Researcher: What stands out on this target is a phenylalanine in a loop, with an acidic residue close by on a neighbouring helix. The target is a glutathione S-transferase family protein from an unclassified Pseudomonas, and the sequence may be only one domain of it. The binder is a nanobody of 116 residues. Here are the two starting sequences, each numbered sequentially from its first residue.

Target: MLQILGKASSINVRKVLWTCAELGLSFEREDWGSGFKSTHSLDFLALNPNAMVPVIKDDDFVLWESNSIIRYLANRYGGQFLYPAAPIERARIDQWIDWQASEMNRAWSYAFSGLVRHSRTHQDRDAITESCRDWARHIGILNQALESTGGYVAGDQF
Starting nanobody: EVQLVESGGGLVQAGGSLGLSCSASGLTSGIQMMGWYRQAPGKQREFVARIESDGSIYYADTVKGRFTISRDNAKNTVYLQMNSLKPEDTAVYYCSSAKNPFNRYWGQGTLVTVSS

A model of the two together, with the target as the first chain:
Amino acid sequence: MLQILGKASSINVRKVLWTCAELGLSFEREDWGSGFKSTHSLDFLALNPNAMVPVIKDDDFVLWESNSIIRYLANRYGGQFLYPAAPIERARIDQWIDWQASEMNRAWSYAFSGLVRHSRTHQDRDAITESCRDWARHIGILNQALESTGGYVAGDQF
Amino acid sequence: EVQLVESGGGLVQAGGSLGLSCSASGLTSGIQMMGWYRQAPGKQREFVARIESDGSIYYADTVKGRFTISRDNAKNTVYLQMNSLKPEDTAVYYCSSAKNPFNRYWGQGTLVTVSS
């Protein structure tokens, strides 16, 4: 039984849900995070000490980090069309996953913290504007790469 | 250029059967799967069945035991035999092939309508 802990509005949880849908996996999902059960509860921290969603439980196996989860699911459940084993093909996918996790998240995280989470340390309007511009630039790079390979633009029809 | 062409769609009574086929042309090396997805009006496209390059077969839970996927590698054709059809199976059925997330190919779709 595959269980997914995390609210469906989280972009990182959505990556896991999309992967399950592409693979045709059945799962149970529990709402965790802001507006639902707290990720700072002892029960949740026992699964992920970083108090972040998503977390999966695949029978006795517990895994967190959305990009690690989607790679695990593709490897585990016949998803070579999502994550091929051949080194060159895998490397091309990993460069985008690593770019998303480091550069894209960094580029937009200031604006998200200021505008969506209302963080007091993220209210500098010039820094928010630069973060939004940087995020838009990174999205443009990703869209361009997907179009040149015949892939889909993220978020439209994964 | 990769082209996928579906055929076999149509109107069928609940409990009936229908066979779909998908002919592929222009396929290159490295294809990891061929399969079927469907999209009902107002809903998101959903997985139905696929055959992996190693011969492994996967079905959505909603179609297991009723649908059978098969392929003819000599003809580059994949088939979907649909039995015990229900009104909930009404959708446009799309053939799909993929090397990776960036090289995915789709047919134009064929409509299957299951009347009650």

Modeller: That phenylalanine is the target's F81, and the acid is the target's E22. Everything we discuss here, structures and outcomes alike, is computed and not measured in a laboratory. In the starting model, the binder's CDR1 and CDR2 sit around F81 and the loop before it, Y77 to Q80. CDR3 reaches across to target helices carrying I93, W96 and L146, and the binder's R104 forms a salt bridge with E22.

Researcher: Start in CDR3, then. What does the change F102->H do to the parent sequence?

Modeller: The predicted effect is negative, so the parent sequence stays as it is. In the parent, F102 lies against W96, L146 and T149 of the target, and its backbone hydrogen-bonds to T149. In the mutant the binder shifts, and H102 meets the target's H138 instead, while the binder's P101 moves to I139 and G140. Histidine is smaller and more polar than phenylalanine, which probably suits a greasy patch around W96 and L146 less well.

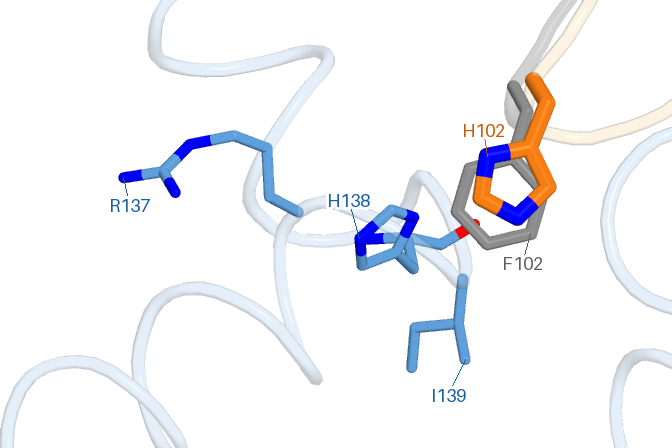
Close-up of F102->H with target residues R137, H138 and I139 in blue, the old side chain in gray and the new one in orange; the old binder is laid onto the new pose. These views use one predicted model apiece and draw its polar contacts as dashes; a bond that most other predictions lack is treated as absent in the text.

Researcher: One position earlier in CDR3, P101->I exchanges a rigid ring for a branched chain. How does that mutant compare?

Modeller: Here the predicted effect is positive, and the change is carried forward into the parent sequence. P101 touches the target's L82 and I93. After another shift in pose, I101 keeps L82, trades I93 for W18, and adds a hydrogen bond between its own backbone and that of L82. Both residues are nonpolar, but isoleucine lacks proline's ring constraint on the backbone, which may help it settle here.

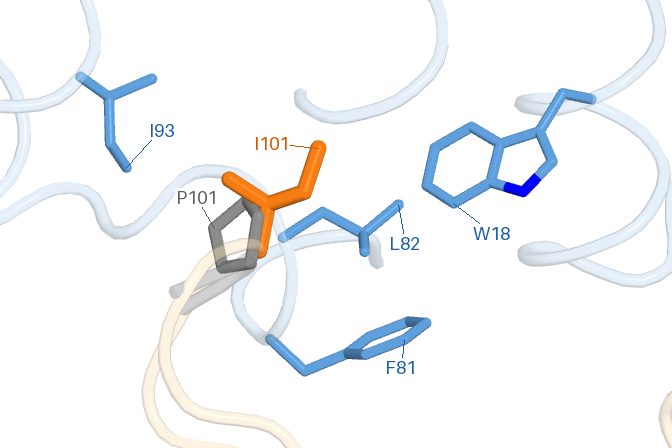
Close-up of P101->I with target residues W18, F81, L82 and I93.

Researcher: Now CDR2, with I101 in place. R50->K keeps the positive charge. Is that enough?

Modeller: It isn't: the predicted effect is strongly negative, and R50 stays. The parent's arginine side chain hydrogen-bonds to the backbone of L23, Y77 and G78 on the target, and also rests against L23 and F81. With lysine, the model can't place the binder with any confidence, so there are no new contacts to interpret. Lysine has the charge but fewer hydrogen-bonding groups, a likely reason it can't stand in for arginine.

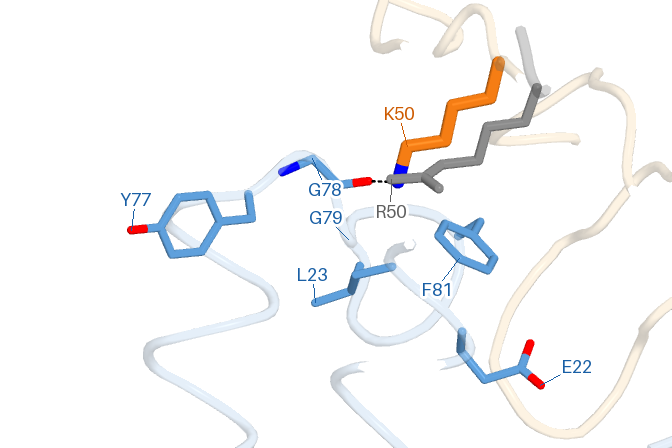
Close-up of R50->K with target residues E22, L23, Y77, G78, G79 and F81.

Researcher: What about R50->L, which drops the charge and keeps a greasy side chain?

Modeller: Strongly negative again in the predicted effect, so the parent sequence is unchanged. Leucine could in principle still lie against L23 and F81, but its side chain can't hydrogen-bond to the backbone of L23, Y77 or G78. No reliable placement comes out of the model. The inference is that greasy contact alone doesn't cover what the arginine does.

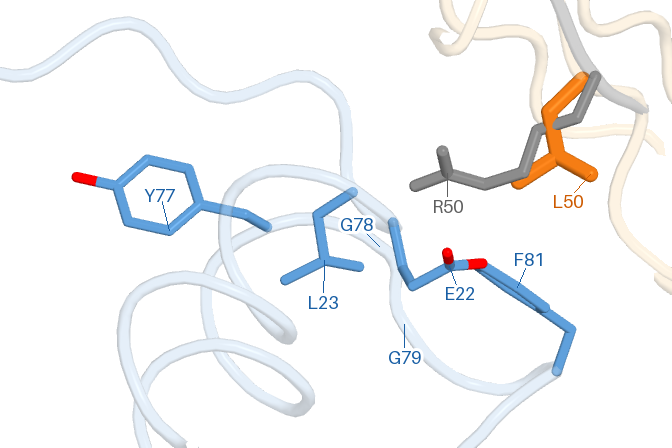
Close-up of R50->L with target residues E22, L23, Y77, G78, G79 and F81; the mutant is laid onto the earlier design's pose.

Researcher: Back to CDR3, next to the new isoleucine. Does N100->Y gain anything from a large aromatic ring?

Modeller: No, the predicted effect is strongly negative and N100 is kept. In the parent, this asparagine pairs backbone to backbone with the target's F81 and sits against P84 and I93. The tyrosine mutant has no dependable pose, so its contacts can't be read. Tyrosine is much larger than asparagine, and the likeliest problem is simply room.

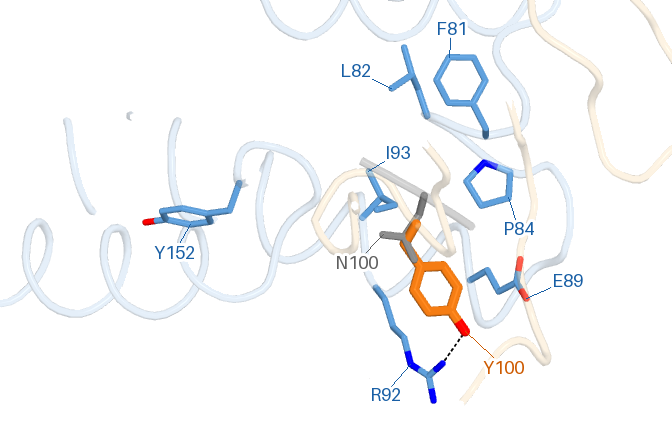
Close-up of N100->Y with target residues F81, L82, P84, E89, R92, I93 and Y152.

Researcher: In CDR2, E52->M replaces an acid with a flexible nonpolar chain. What happens to the loop contacts?

Modeller: The predicted effect is positive, and M52 joins I101 in the parent sequence. The glutamate side chain hydrogen-bonds to the backbone of the target's Q80 and F81 and also touches F81. Methionine gives up those hydrogen bonds and lies against both residues instead, while the binder's Y58 picks up contact with the target's Y77. Counting hydrogen bonds would suggest a loss, so the gain presumably comes from an uncharged, nonpolar side chain suiting the F81 ring better.

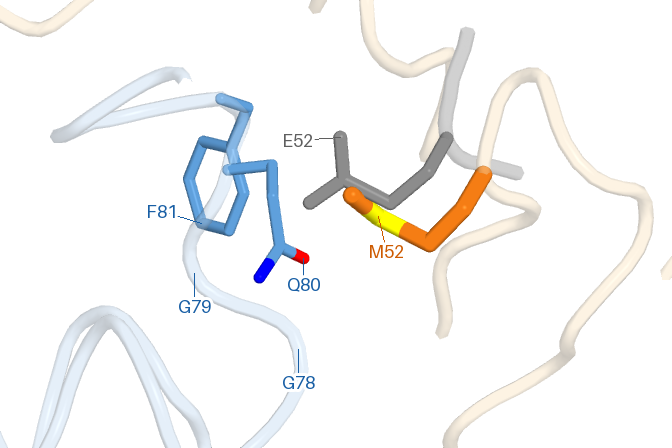
Close-up of E52->M with target residues G78, G79, Q80 and F81.

Researcher: Position 101 comes up again, now with I101->Y. Does an aromatic side chain do better there than isoleucine?

Modeller: The mutant falls behind the parent: its predicted effect is negative, and I101 stays. I101 touches W18, L82 and I93 and bonds backbone to backbone with L82. Y101 keeps all of that except I93, which the binder's N100 now touches, and Y58 loses Y77. Tyrosine is bulkier than isoleucine and carries a polar hydroxyl, either of which may fit this nonpolar spot less well.

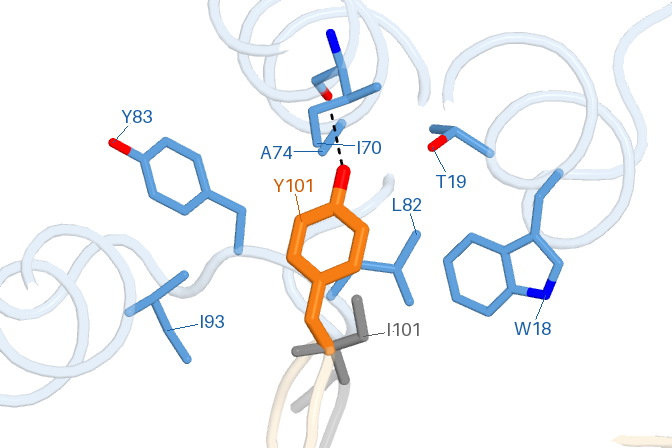
Close-up of I101->Y with target residues W18, T19, I70, A74, L82, Y83 and I93.

Researcher: Then the salt bridge at the end of CDR3. With R104->K the charge is the same. Does the mutant hold up?

Modeller: Only partly. The predicted effect is negative, though the binder still has a pose, and the parent keeps R104. Lysine preserves the salt bridge with the target's E22 but loses the arginine's contact with L82. So charge seems to be part of the job and not all of it; the arginine's larger head group probably adds useful contact.

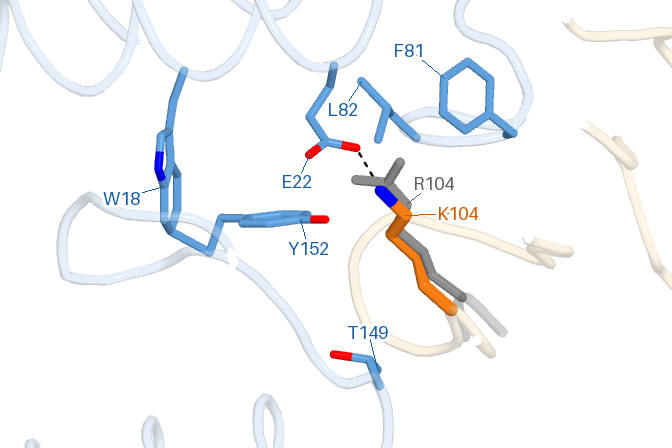
Close-up of R104->K with target residues W18, E22, F81, L82, T149 and Y152.

Researcher: Its neighbour is next. What does N103->H do?

Modeller: Very little: the predicted effect is neutral, and the parent sequence carries on with asparagine. The N103 side chain hydrogen-bonds to the backbone of T149 on the target, whereas H103 makes no lasting contact with the target at all. Losing that bond without a visible penalty suggests it contributes little in this model.

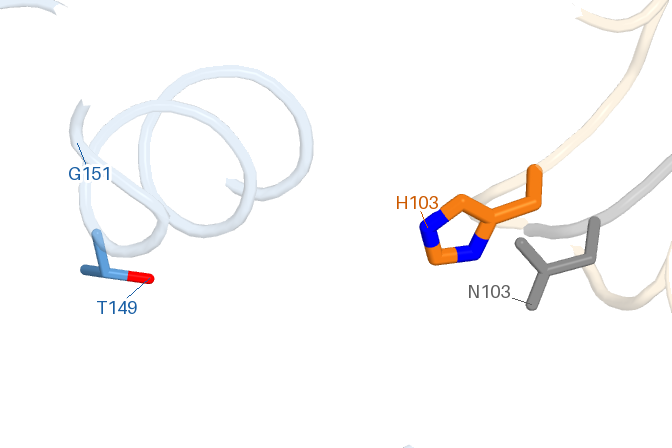
Close-up of N103->H with target residues T149 and G151.

Researcher: Return to 104 with R104->L. Can a nonpolar side chain make up for the missing charge?

Modeller: Not according to the model, which gives a negative predicted effect, so R104 remains. Leucine loses both the salt bridge with E22 and the contact with L82, and finds W18 instead. Elsewhere the binder's N100 gains I93, but Y58 lets go of Y77 and D61 loses its hydrogen bond to S26. The simplest reading is that E22 is left without a charged partner.

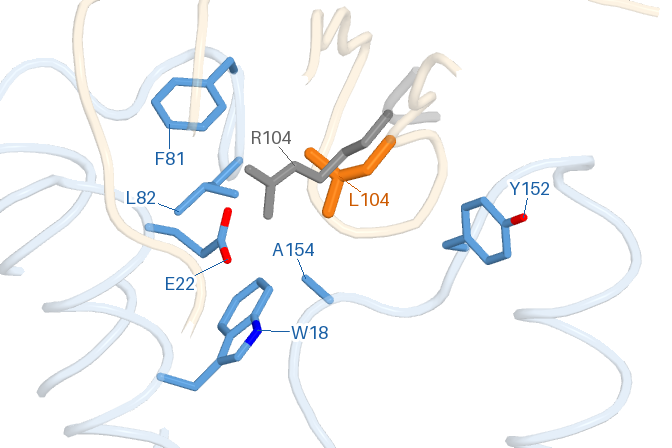
Close-up of R104->L with target residues W18, E22, F81, L82, Y152 and A154.

Researcher: In CDR2 again, R50->H offers a ring that can still hydrogen-bond. How does the mutant fare?

Modeller: Badly, with a strongly negative predicted effect; the parent sequence keeps its arginine. That residue still bonds through its side chain to the backbone of L23, Y77 and G78. Histidine leaves the model without a trustworthy arrangement of the two proteins. It is shorter than arginine and has fewer groups to offer, so it probably can't serve all three partners.

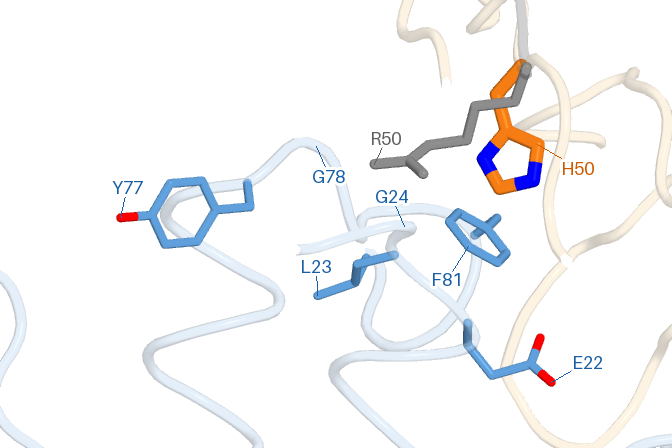
Close-up of R50->H with target residues E22, L23, G24, Y77, G78 and F81.

Researcher: R50->Q is longer and fully polar, but uncharged. Does length rescue it?

Modeller: It doesn't. The predicted effect is strongly negative, and the parent is unchanged. Glutamine can hydrogen-bond, yet the model finds no convincing pose, so the arginine's contacts with L23, Y77, G78 and F81 have no readable replacement. Glutamine lacks the positive charge and is still shorter than arginine; the result doesn't say which matters more.

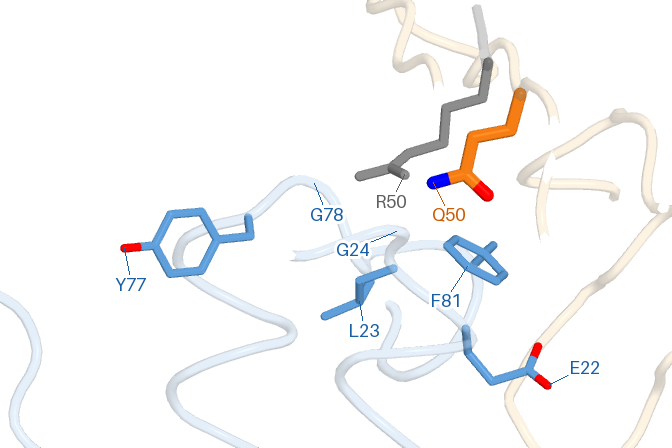
Close-up of R50->Q with target residues E22, L23, G24, Y77, G78 and F81.

Researcher: And R104->I, the branched relative of leucine?

Modeller: Negative, in its predicted effect, much as leucine is, and R104 is retained. I104 leaves E22 and L82 and settles against W18, while Y58 loses Y77. Isoleucine can't form a salt bridge, so the likely explanation is the same: contact with W18 doesn't compensate for an unpaired E22.

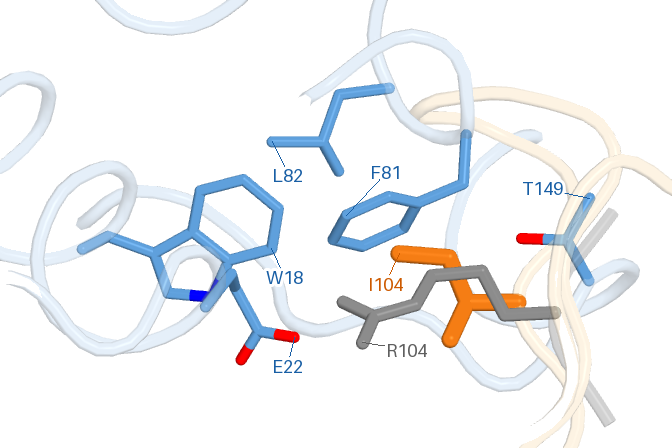
Close-up of R104->I with target residues W18, E22, F81, L82 and T149.

Researcher: CDR1 hasn't come up yet. M33->I keeps the side chain nonpolar. Is it a mild change?

Modeller: It looks mild on paper, but the predicted effect is strongly negative, and the parent keeps M33. The methionine lies against the target's F81. With isoleucine the predicted complex no longer holds together convincingly. Since both side chains are nonpolar, shape is the probable difference: methionine is long and flexible, isoleucine shorter and branched. The contacts themselves don't explain why the drop is so large.

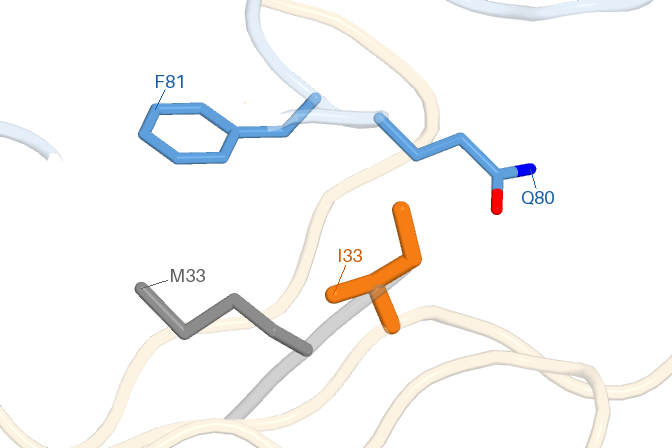
Close-up of M33->I with target residues Q80 and F81.

Researcher: R104->D turns the charge around. What does that do opposite E22?

Modeller: The predicted effect is strongly negative, worse than the plain losses with lysine, leucine or isoleucine, and the parent stands. R104 has its salt bridge with E22 and its contact with L82; for D104 the model offers no pose worth interpreting. Two negative charges repel, which is the natural explanation here.

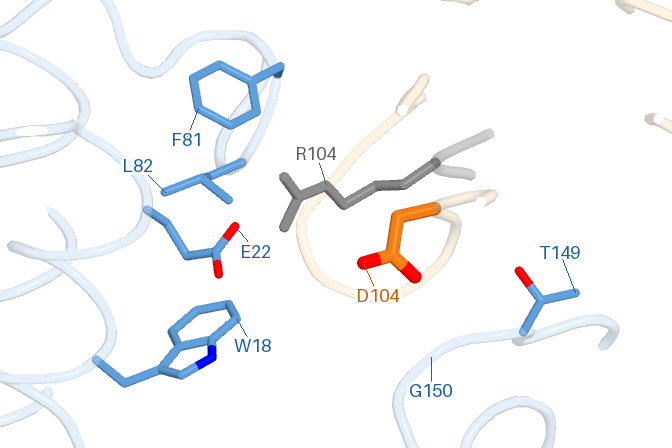
Close-up of R104->D with target residues W18, E22, F81, L82, T149 and G150.

Researcher: The target also has an acid, E89, near position 100. Does N100->R benefit from it?

Modeller: Apparently not, since the predicted effect is strongly negative and N100 stays. In the current parent, N100 hydrogen-bonds to E89, pairs backbone to backbone with F81 and touches P84. Arginine has the right charge for E89, but the model can't settle on a pose. Like tyrosine, it is far larger than asparagine, so size again seems the likelier obstacle.

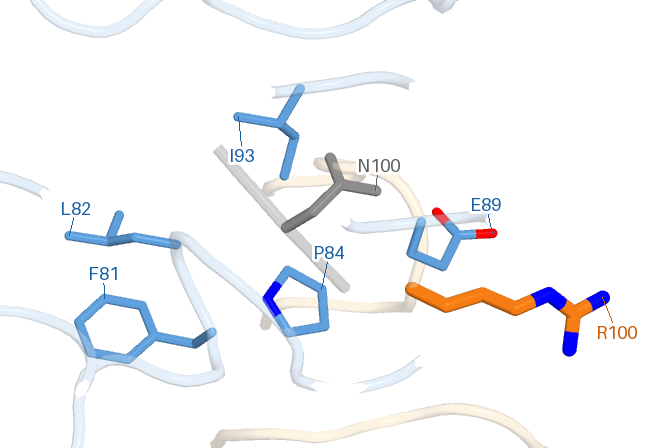
Close-up of N100->R with target residues F81, L82, P84, E89 and I93; the mutant is laid onto the earlier design's pose.

Researcher: R50->N, then: a short polar side chain in CDR2?

Modeller: Another strongly negative predicted effect, so the parent sequence is untouched. Asparagine is polar but much shorter than arginine, and it probably can't span the distance to L23, Y77 and G78 together. The model again gives no firm placement to check that against.

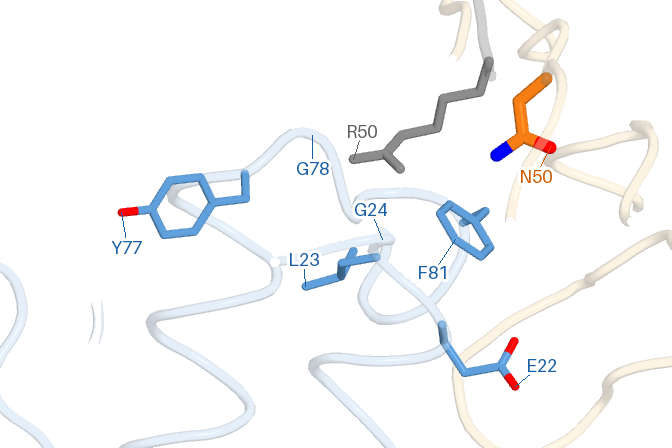
Close-up of R50->N with target residues E22, L23, G24, Y77, G78 and F81.

Researcher: And R50->Y, with an aromatic ring near F81?

Modeller: The predicted effect is strongly negative here too, and R50 is kept. Tyrosine could offer a ring to F81 and one hydroxyl for hydrogen bonding, but no charge, and the model loses confidence in the pose. One hydroxyl is unlikely to replace an arginine that bonds to three backbone positions.

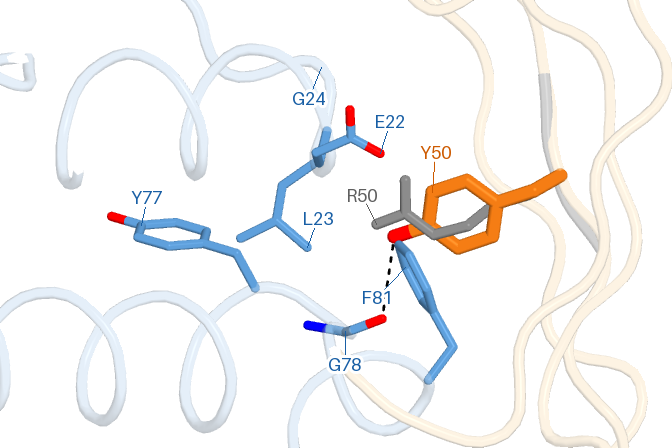
Close-up of R50->Y with target residues E22, L23, G24, Y77, G78 and F81.

Researcher: So which sequence is the overall best?

Modeller: The parent as it now stands, with two changes from the start, P101->I and E52->M. It is predicted to be far better than the starting design, though confidence in its modelled interface is only moderate.

Final nanobody: EVQLVESGGGLVQAGGSLGLSCSASGLTSGIQMMGWYRQAPGKQREFVARIMSDGSIYYADTVKGRFTISRDNAKNTVYLQMNSLKPEDTAVYYCSSAKNIFNRYWGQGTLVTVSS

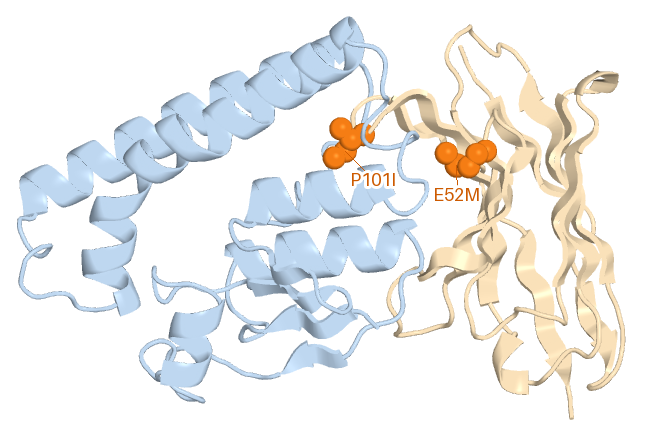
The whole final complex, with the target in pale blue, the nanobody in pale orange, and the changed side chains I101 and M52 as orange spheres.

Researcher: What does this target want from a binder?

Modeller: The predictions favor an arginine at binder position 50 above all. It serves the backbone of L23, Y77 and G78, and lysine, leucine, histidine, glutamine, asparagine and tyrosine all fail there. Around F81 they favor flexible nonpolar side chains: methionine at 33, where isoleucine fails, and methionine at 52 over glutamate, a comparison made only with I101 already present.

In CDR3, position 101 favors isoleucine over both proline and tyrosine, against W18, L82 and I93. Position 100 favors the compact asparagine, and large side chains are best avoided. Position 102 seems to want phenylalanine against W96 and L146, though histidine is the only alternative tried. Position 104 wants arginine facing E22: lysine keeps the salt bridge but still loses ground, nonpolar residues lose the charge pairing, and an acid is worst. Position 103 looks tolerant, at least of histidine.

Researcher: And the contacts nobody has changed?

Modeller: Q32, Y37, F47, Y58, D61 and A98 also touch the target in the final model, but without mutants there, their importance remains open. Whether any of these sequences really binds is unknown as well.